# Fitting a minibinder to a mixed surface on NEURL4

This site on human Neuralized-like protein 4 (NEURL4) poses a problem of mixed chemistry. Its strands expose greasy side chains, while nearby loops present prolines, charges and backbone groups. A binder has to cover the nonpolar surface without stranding polar groups away from water or a hydrogen-bond partner.

Target sequence: TLEFLENHGKNILLSNGNRTATRVASYNQGIVVINQPLVPQLLVQVRIDFLNRQWTSSLVLGVITCAPERLNFPASACALKRAAWLLRGRGVFHNGLKICEKFGPNLDTCPEGTILGLRLDSSGGLHLHVNGVDQGVAVPDVPQPCHALVDLYGQCEQVTIVNP

Starting 80-residue minibinder: SKYRVTIEVEGDPEALKYVARLIRWIAEKMGLKVEIEVKDGKLRITIEGLSEELAKEMAEYLKELAEDWGLKVEVKIEES

Backbone model:
């Protein structure tokens, strides 16, 4: 069963059997990680439950390629300098370097109710899904094992893991 | 002014293949010219057309990437 790991950002409260993550303070310290590694047959999906539009940036979505159970998370995912492949706004980042300016929709403008999905294809390519629609390969060759990561940053105050 | 970043890496052949593919993909996504060659048992990758700021970021990124994969690495930045 997919759940968020108990190791998470300090402003996160887990609920709903650890399938719902809420950022309960500030605008950061909101990193959560899915408990099982991605495999080609697994689509990890989260629904955006609550947004606070007073912030200009929203959630960051991606994967980490190191073991997540004992990581010390920084205040935001974009500060991860190792083992992180991230989607922010329309950009793709690896270990802090923006490697693609424009991929998929702008995450900063996704409304409440949007379902965002991540999966690996058989070649290790990382795909983004938006409301069930495959947006294509964001990153062509992610090392395995890797785990899905969501940073409830800025606008994004709650997400829930949902079944495909 | 434009800058060039050159990385020379050596080590495990599978790690070299992965790092080379990744660097090529990144350079192409960023619209930068990339050349890859094998010289004296080392993999040499040259990325051209960088601003000074991006060259510094790229050099740091490439060095850390190679080291994370257990490769011996040398990185240099040149104005071109």
């Amino acid at each position: 069963t997919l759940e968020f790991l108990e190791n998470h950002g300090k402003n996160i409260l887990l609920s709903n059997g650890n399938r719902t993550a809420t950022r309960v303070a500030s605008y950061n310290q909101g990193i959560v990680v899915i408990n099982q590694p991605l495999v080609p047959q697994l689509l990890v999906q989260v629904r955006i439950d609550f947004l606070n539009r007073q912030w200009t940036s929203s959630l960051v979505l991606g994967v980490i390629t190191c073991a997540p159970e004992r990581l010390n998370f920084p205040a935001s995912a974009c500060a991860l300098k190792r083992a992180a492949w991230l989607l922010r706004g329309r950009g793709v980042f690896h270990n802090g370097l923006k490697i693609c300016e424009k991929f998929g929709p702008n995450l900063d403008t996704c409304p409440e109710g949007t379902i965002l999905g991540l999966r690996l294809d058989s070649s290790g390519g990382l795909h983004l899904h938006v409301n069930g629609v495959d947006q294509g390969v964001a990153v062509p060759d992610v090392p395995q094992p890797c785990h899905a990561l969501v940073d409830l940053y800025g606008q994004c105050e709650q997400v829930t893991i949902v079944n495909p | 002014s434009k800058y060039r970043v050159t990385i020379e890496v050596e080590g495990d052949p599978e790690a070299l293949k992965y790092v080379a593919r990744l660097i090529r993909w990144i350079a192409e996504k960023m619209g930068l010219k990339v050349e890859i060659e094998v010289k004296d048992g080392k993999l040499r990758i040259t990325i051209e057309g960088l601003s000074e700021e991006l060259a510094k970021e790229m050099a740091e990124y490439l060095k850390e990437l190679a080291e994370d994969w257990g490769l011996k690495v040398e990185v240099k930045i040149e104005e071109s």

All structures here, and all verdicts on whether a swap helps, hurts or preserves binding, are computed rather than measured.

The binder's first helix lies against target Trp85, Ile99 and the loop from Ala138 to Pro143. Its second helix reaches target Arg82, His94, Asn95, Leu97 and Pro143. Each variant makes swaps in the reference, the best binder so far, and is compared with it.

## The helices over the target's strands

The first variant is K29I/M30Q/L65K. On the binder's first helix, Met30 rests against target Ile99 and Lys29 grazes it. Leu65, on the second helix, just reaches target His94.

The combination is predicted to be severely damaging, and the starting design remains the reference. The binder can no longer be placed reliably. Polar groups replacing methionine and leucine may disturb nonpolar packing, but no single swap can be blamed.

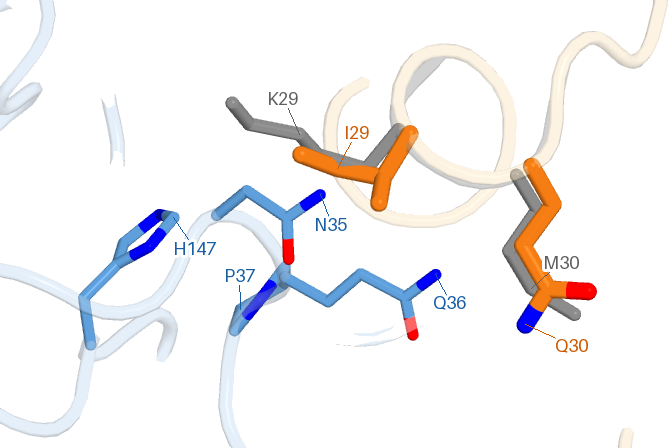
K29I/M30Q near target Asn35, Gln36, Pro37 and His147, with the old binder overlaid on the new pose, old side chains gray, new ones orange and target residues blue. Each close-up shows one of several predicted models, with close polar atoms joined by dashes; the discussion ignores those that don't recur across predictions.

L22F/M30L alters two first-helix residues: Leu22, which sits against target Trp85, and Met30, against target Ile99.

This pair is predicted to be strongly deleterious and is dropped. No dependable binding arrangement emerges. Both swaps preserve nonpolar character, which suggests that shape matters too: phenylalanine is bulkier than leucine, and leucine branches where methionine is slender and flexible.

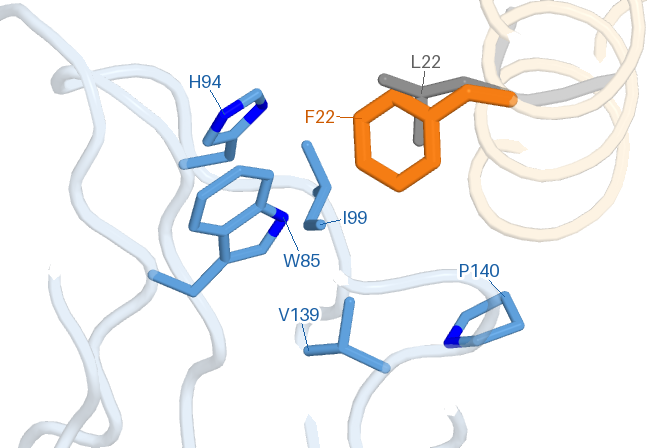
L22F with target Trp85, His94, Ile99, Val139 and Pro140.

## The loop around target Arg82

In E14R/E64L/D68E, the binder's first-helix Glu14 starts with no lasting target partner. On the second helix, Glu64 brushes target Lys81 and Asp68 forms a salt bridge with target Arg82.

The variant is predicted to be highly advantageous and becomes the reference. Binder Glu68 lies against target Arg82 and Ala83, hydrogen-bonding to the Ala83 backbone and to Asn95. Binder Leu64 only brushes target Lys81, and Arg14 finds no steady partner. Glutamate's extra methylene may position its carboxylate better, although the three swaps share the credit.

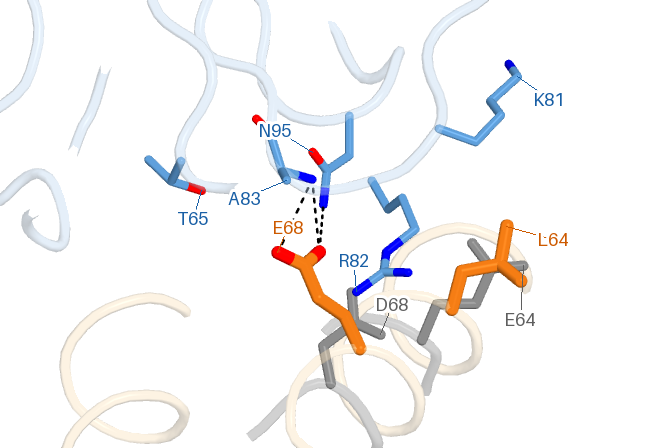
D68E/E64L with target Thr65, Lys81, Arg82, Ala83 and Asn95.

## The binder's flanks and target Leu97

G31R/K33E/K63E changes binder Gly31 in a loop, Lys33 in the second strand and Lys63 in the second helix. None consistently touches the target.

The predicted effect is neutral, so the reference stands. The new side chains also stay out of contact. Elsewhere, binder Trp25 meets target Val139 and binder Lys29 settles against target Ile99, while binder Glu68 loses its packing against target Arg82. These shifts may be minor or may cancel.

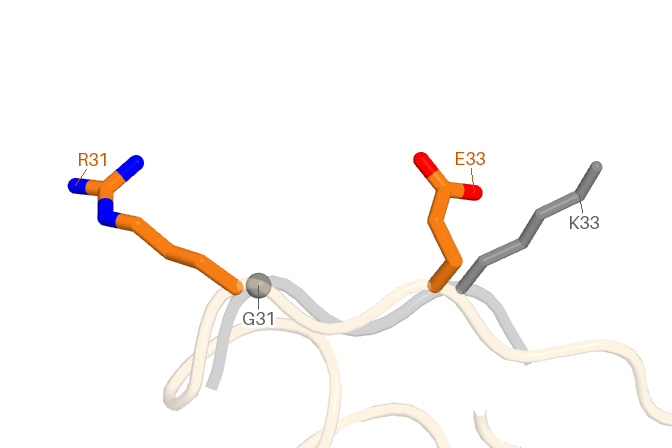
G31R/K33E, with no target residue near enough to draw.

K63E alone reverses the charge of binder Lys63, which lacks a stable target contact.

The swap is predicted to be tolerated, leaving the reference unchanged. Glu63 gains no partner, which probably explains why either charge serves.

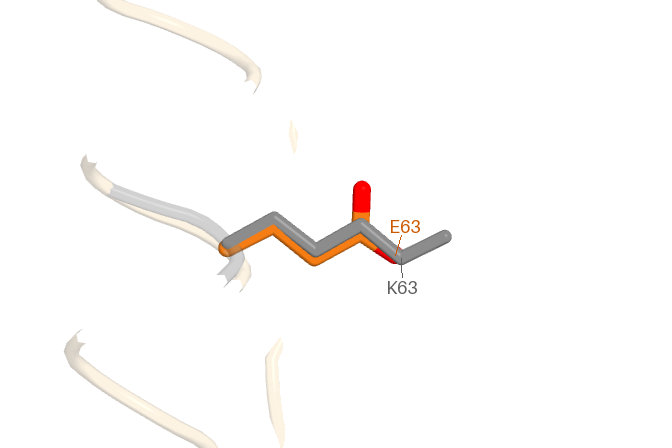
K63E, with no target residue within drawing distance.

R14E/L54M returns the binder's unengaged Arg14 to glutamate and replaces second-helix Leu54, which skims target Leu97.

Together the swaps are predicted to be neutral and are not kept. Met54 skims the same residue, Glu14 remains unengaged, and binder Trp25 picks up target Val139. The earlier large gain therefore seems unlikely to depend on Arg14.

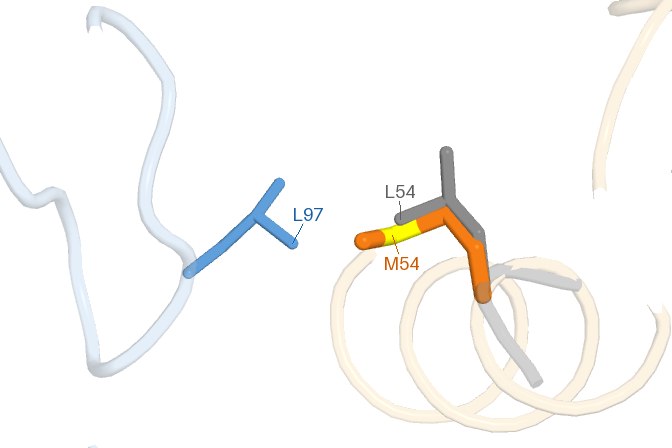
L54M beside target Leu97.

G31R by itself puts a long, charged side chain on a binder loop position with no regular target contact.

It is predicted to be tolerated, and the reference stays. Arg31 does not engage the target either, and the loop apparently has room for it.

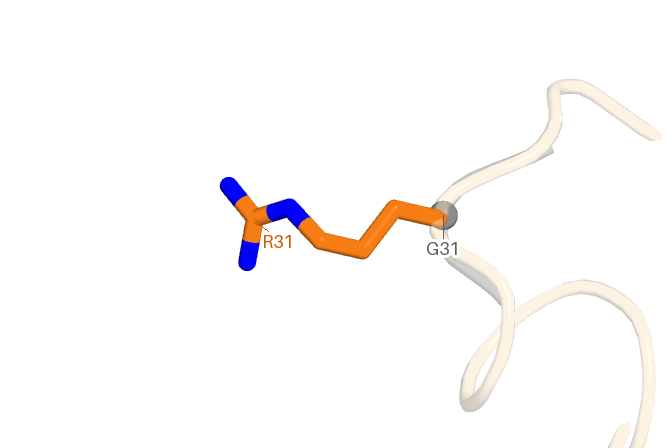
G31R, with no target residue close enough to show.

## The target's charged loops and the binder's framework

R21Y/E68W exchanges two charged binder residues for aromatics. First-helix Arg21 forms a salt bridge with target Asp141, while Glu68 contacts target Arg82, Ala83 and Asn95.

The variant is predicted to be very damaging and is discarded. Tyr21 rests on target Pro140, and Trp68 on target Cys66 and Ala83. Binder Lys29 and Met30 add contacts with target Ile99 and Leu97, respectively. The salt bridge and Glu68's hydrogen bonds are gone, however, and the added packing presumably cannot repay their loss.

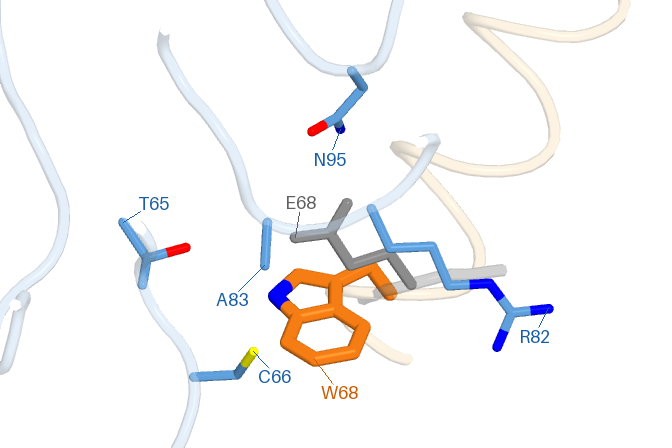
E68W with target Thr65, Cys66, Arg82, Ala83 and Asn95.

R14E/G31R/V34L combines two familiar swaps with one at Val34, in the binder's second strand. None of the outgoing residues holds a target contact.

This set is predicted to be slightly beneficial and becomes the reference. The incoming residues make no steady target contacts either. Binder Lys29 now leans on target Ile99, but it also does so in a neutral variant, so the contacts leave the gain unexplained.

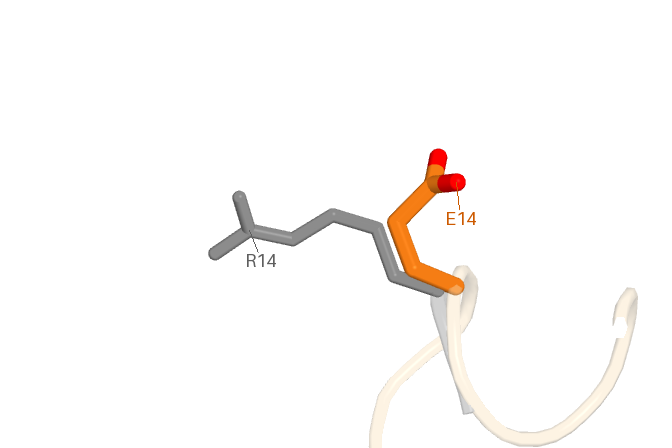
R14E, with no target residue in drawing range.

## The helical face and the strands behind it

Y18R/K29W/M30W/Y61N/E68L spans both binder helices. Tyr18 hydrogen-bonds to the backbone of target Asp141 and lies against it and Pro143. Binder Lys29 and Met30 cover target Ile99. Binder Tyr61 hydrogen-bonds to target His94 and rests along His94, Asn95 and Leu97, while binder Glu68 bonds to target Ala83 and Asn95.

The predicted effect is severely deleterious, and the reference holds. The binder adopts a different pose: Arg18 pairs with target Glu112, Trp29 meets target Gly104, Pro105 and Gln135, and Trp30 meets target Val133. Binder Asn61 reaches target Gly113 and Ile115, and binder Leu68 reaches target Asp49 and Phe50. Replacing so much of the contact face probably destroys the original fit.

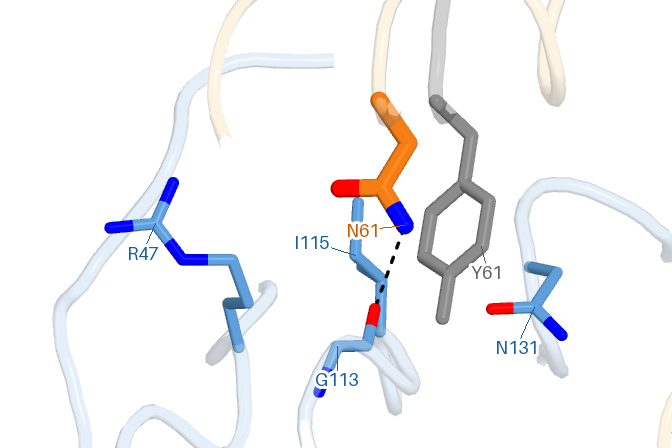
Y61N near target Arg47, Gly113, Ile115 and Asn131, with the old binder overlaid on the new pose.

K33E/I47L/K63E/E79V/S80K affects the binder's strand residues Lys33, Ile47 and Glu79, helical Lys63 and terminal Ser80. All lack persistent target contacts.

The variant is predicted to be slightly advantageous and is carried forward as the reference. The replacements likewise have no target partners. An effect on the binder's own fold is possible, but the interface offers no explanation.

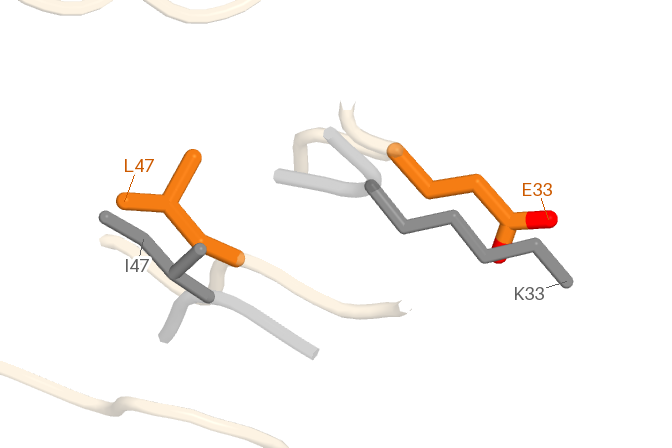
K33E/I47L, with no target residue near enough to include.

L32I/E33K changes binder loop residue Leu32 and restores lysine in place of Glu33. Neither position engages the target.

The pair is predicted to be neutral and is not adopted. Both positions remain unengaged, while binder Trp25 gains contact with target Val139. The charge at position 33 seems to matter little.

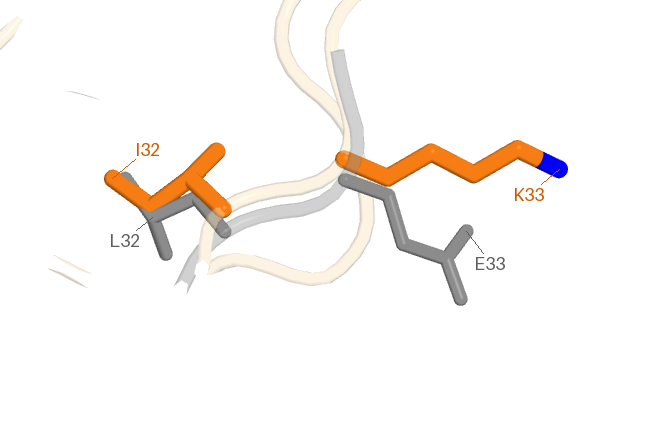
L32I/E33K, with no target residue close enough to appear.

## Target Asp141, Ile99 and the Arg82 loop

Y18H/I26F alters the binder's first helix, where Tyr18 contacts target Asp141 and Pro143, and Ile26 nestles against target Ile99.

These swaps are predicted to be strongly damaging and are set aside. The binder's placement becomes uncertain. Histidine may fall short of tyrosine's backbone hydrogen bond, or phenylalanine may crowd target Ile99; this variant cannot distinguish the two.

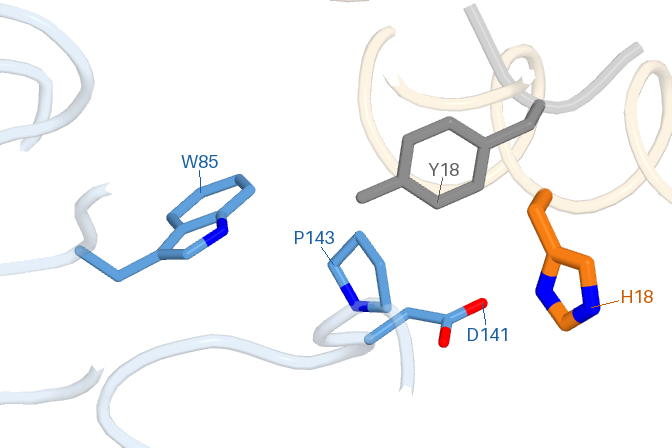
Y18H with target Trp85, Asp141 and Pro143.

L64S/E68D shortens two side chains on the binder's second helix. Leu64 grazes target Lys81, and Glu68 hydrogen-bonds to target Ala83 and Asn95.

The change is predicted to be deleterious, so the reference is retained. Yet Ser64 hydrogen-bonds to target Asn95 and the Lys81 backbone. Binder Asp68 keeps glutamate's hydrogen-bond partners, and both it and binder Glu67 form salt bridges with target Arg82. These contacts do not explain the loss, though polar groups pay a price for shedding water that new bonds may not recover.

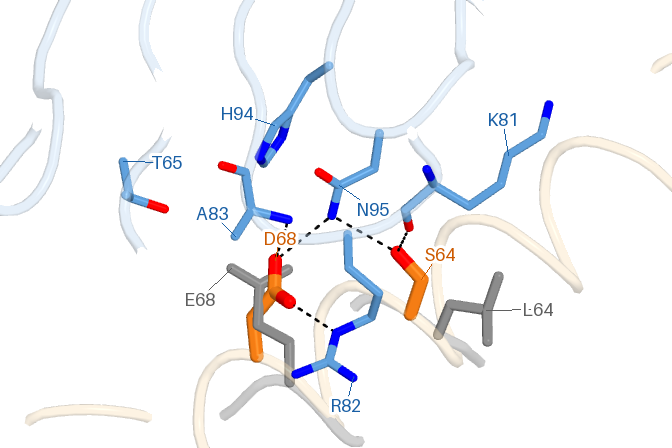
E68D/L64S with target Thr65, Lys81, Arg82, Ala83, His94 and Asn95.

## The interface as a whole

The best design carries G31R/K33E/V34L/I47L/K63E/E64L/D68E/E79V/S80K. Together these swaps are predicted to be highly beneficial relative to the start, and the interface is modelled with confidence.

Final sequence: SKYRVTIEVEGDPEALKYVARLIRWIAEKMRLELEIEVKDGKLRITLEGLSEELAKEMAEYLELLAEEWGLKVEVKIEVK

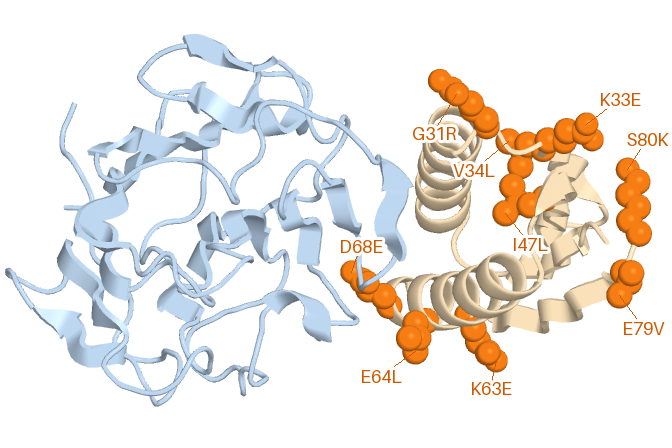
The final complex, with the target pale blue, the binder pale orange and side chains that differ from the start as orange spheres.

The predictions favor a closely fitted nonpolar center. Binder Leu22, Trp25, Ile26 and Met30 cover target Trp85 and Ile99, with Lys29 alongside, while binder Glu57 and Met58 meet target Leu97. Binder aromatics Tyr61 and Trp69 lie against target His94 and Pro143, respectively. Binder positions 25, 57, 58 and 69 are never varied, so their preferences remain untested.

At the target's loops, the predictions favor polar groups with suitable reach: binder Tyr18 and Arg21 for target Asp141, and binder Glu68 for target Asn95 and the Ala83 backbone. Leu64 with Glu68 outperforms both binder pairings that contain Asp68, although their separate contributions are unresolved.

Charge changes outside the contact face are generally predicted to be tolerated. The combinations to avoid, on these predictions, put polar or bulkier side chains into the nonpolar center, or trade the loops' polar partners for aromatic packing.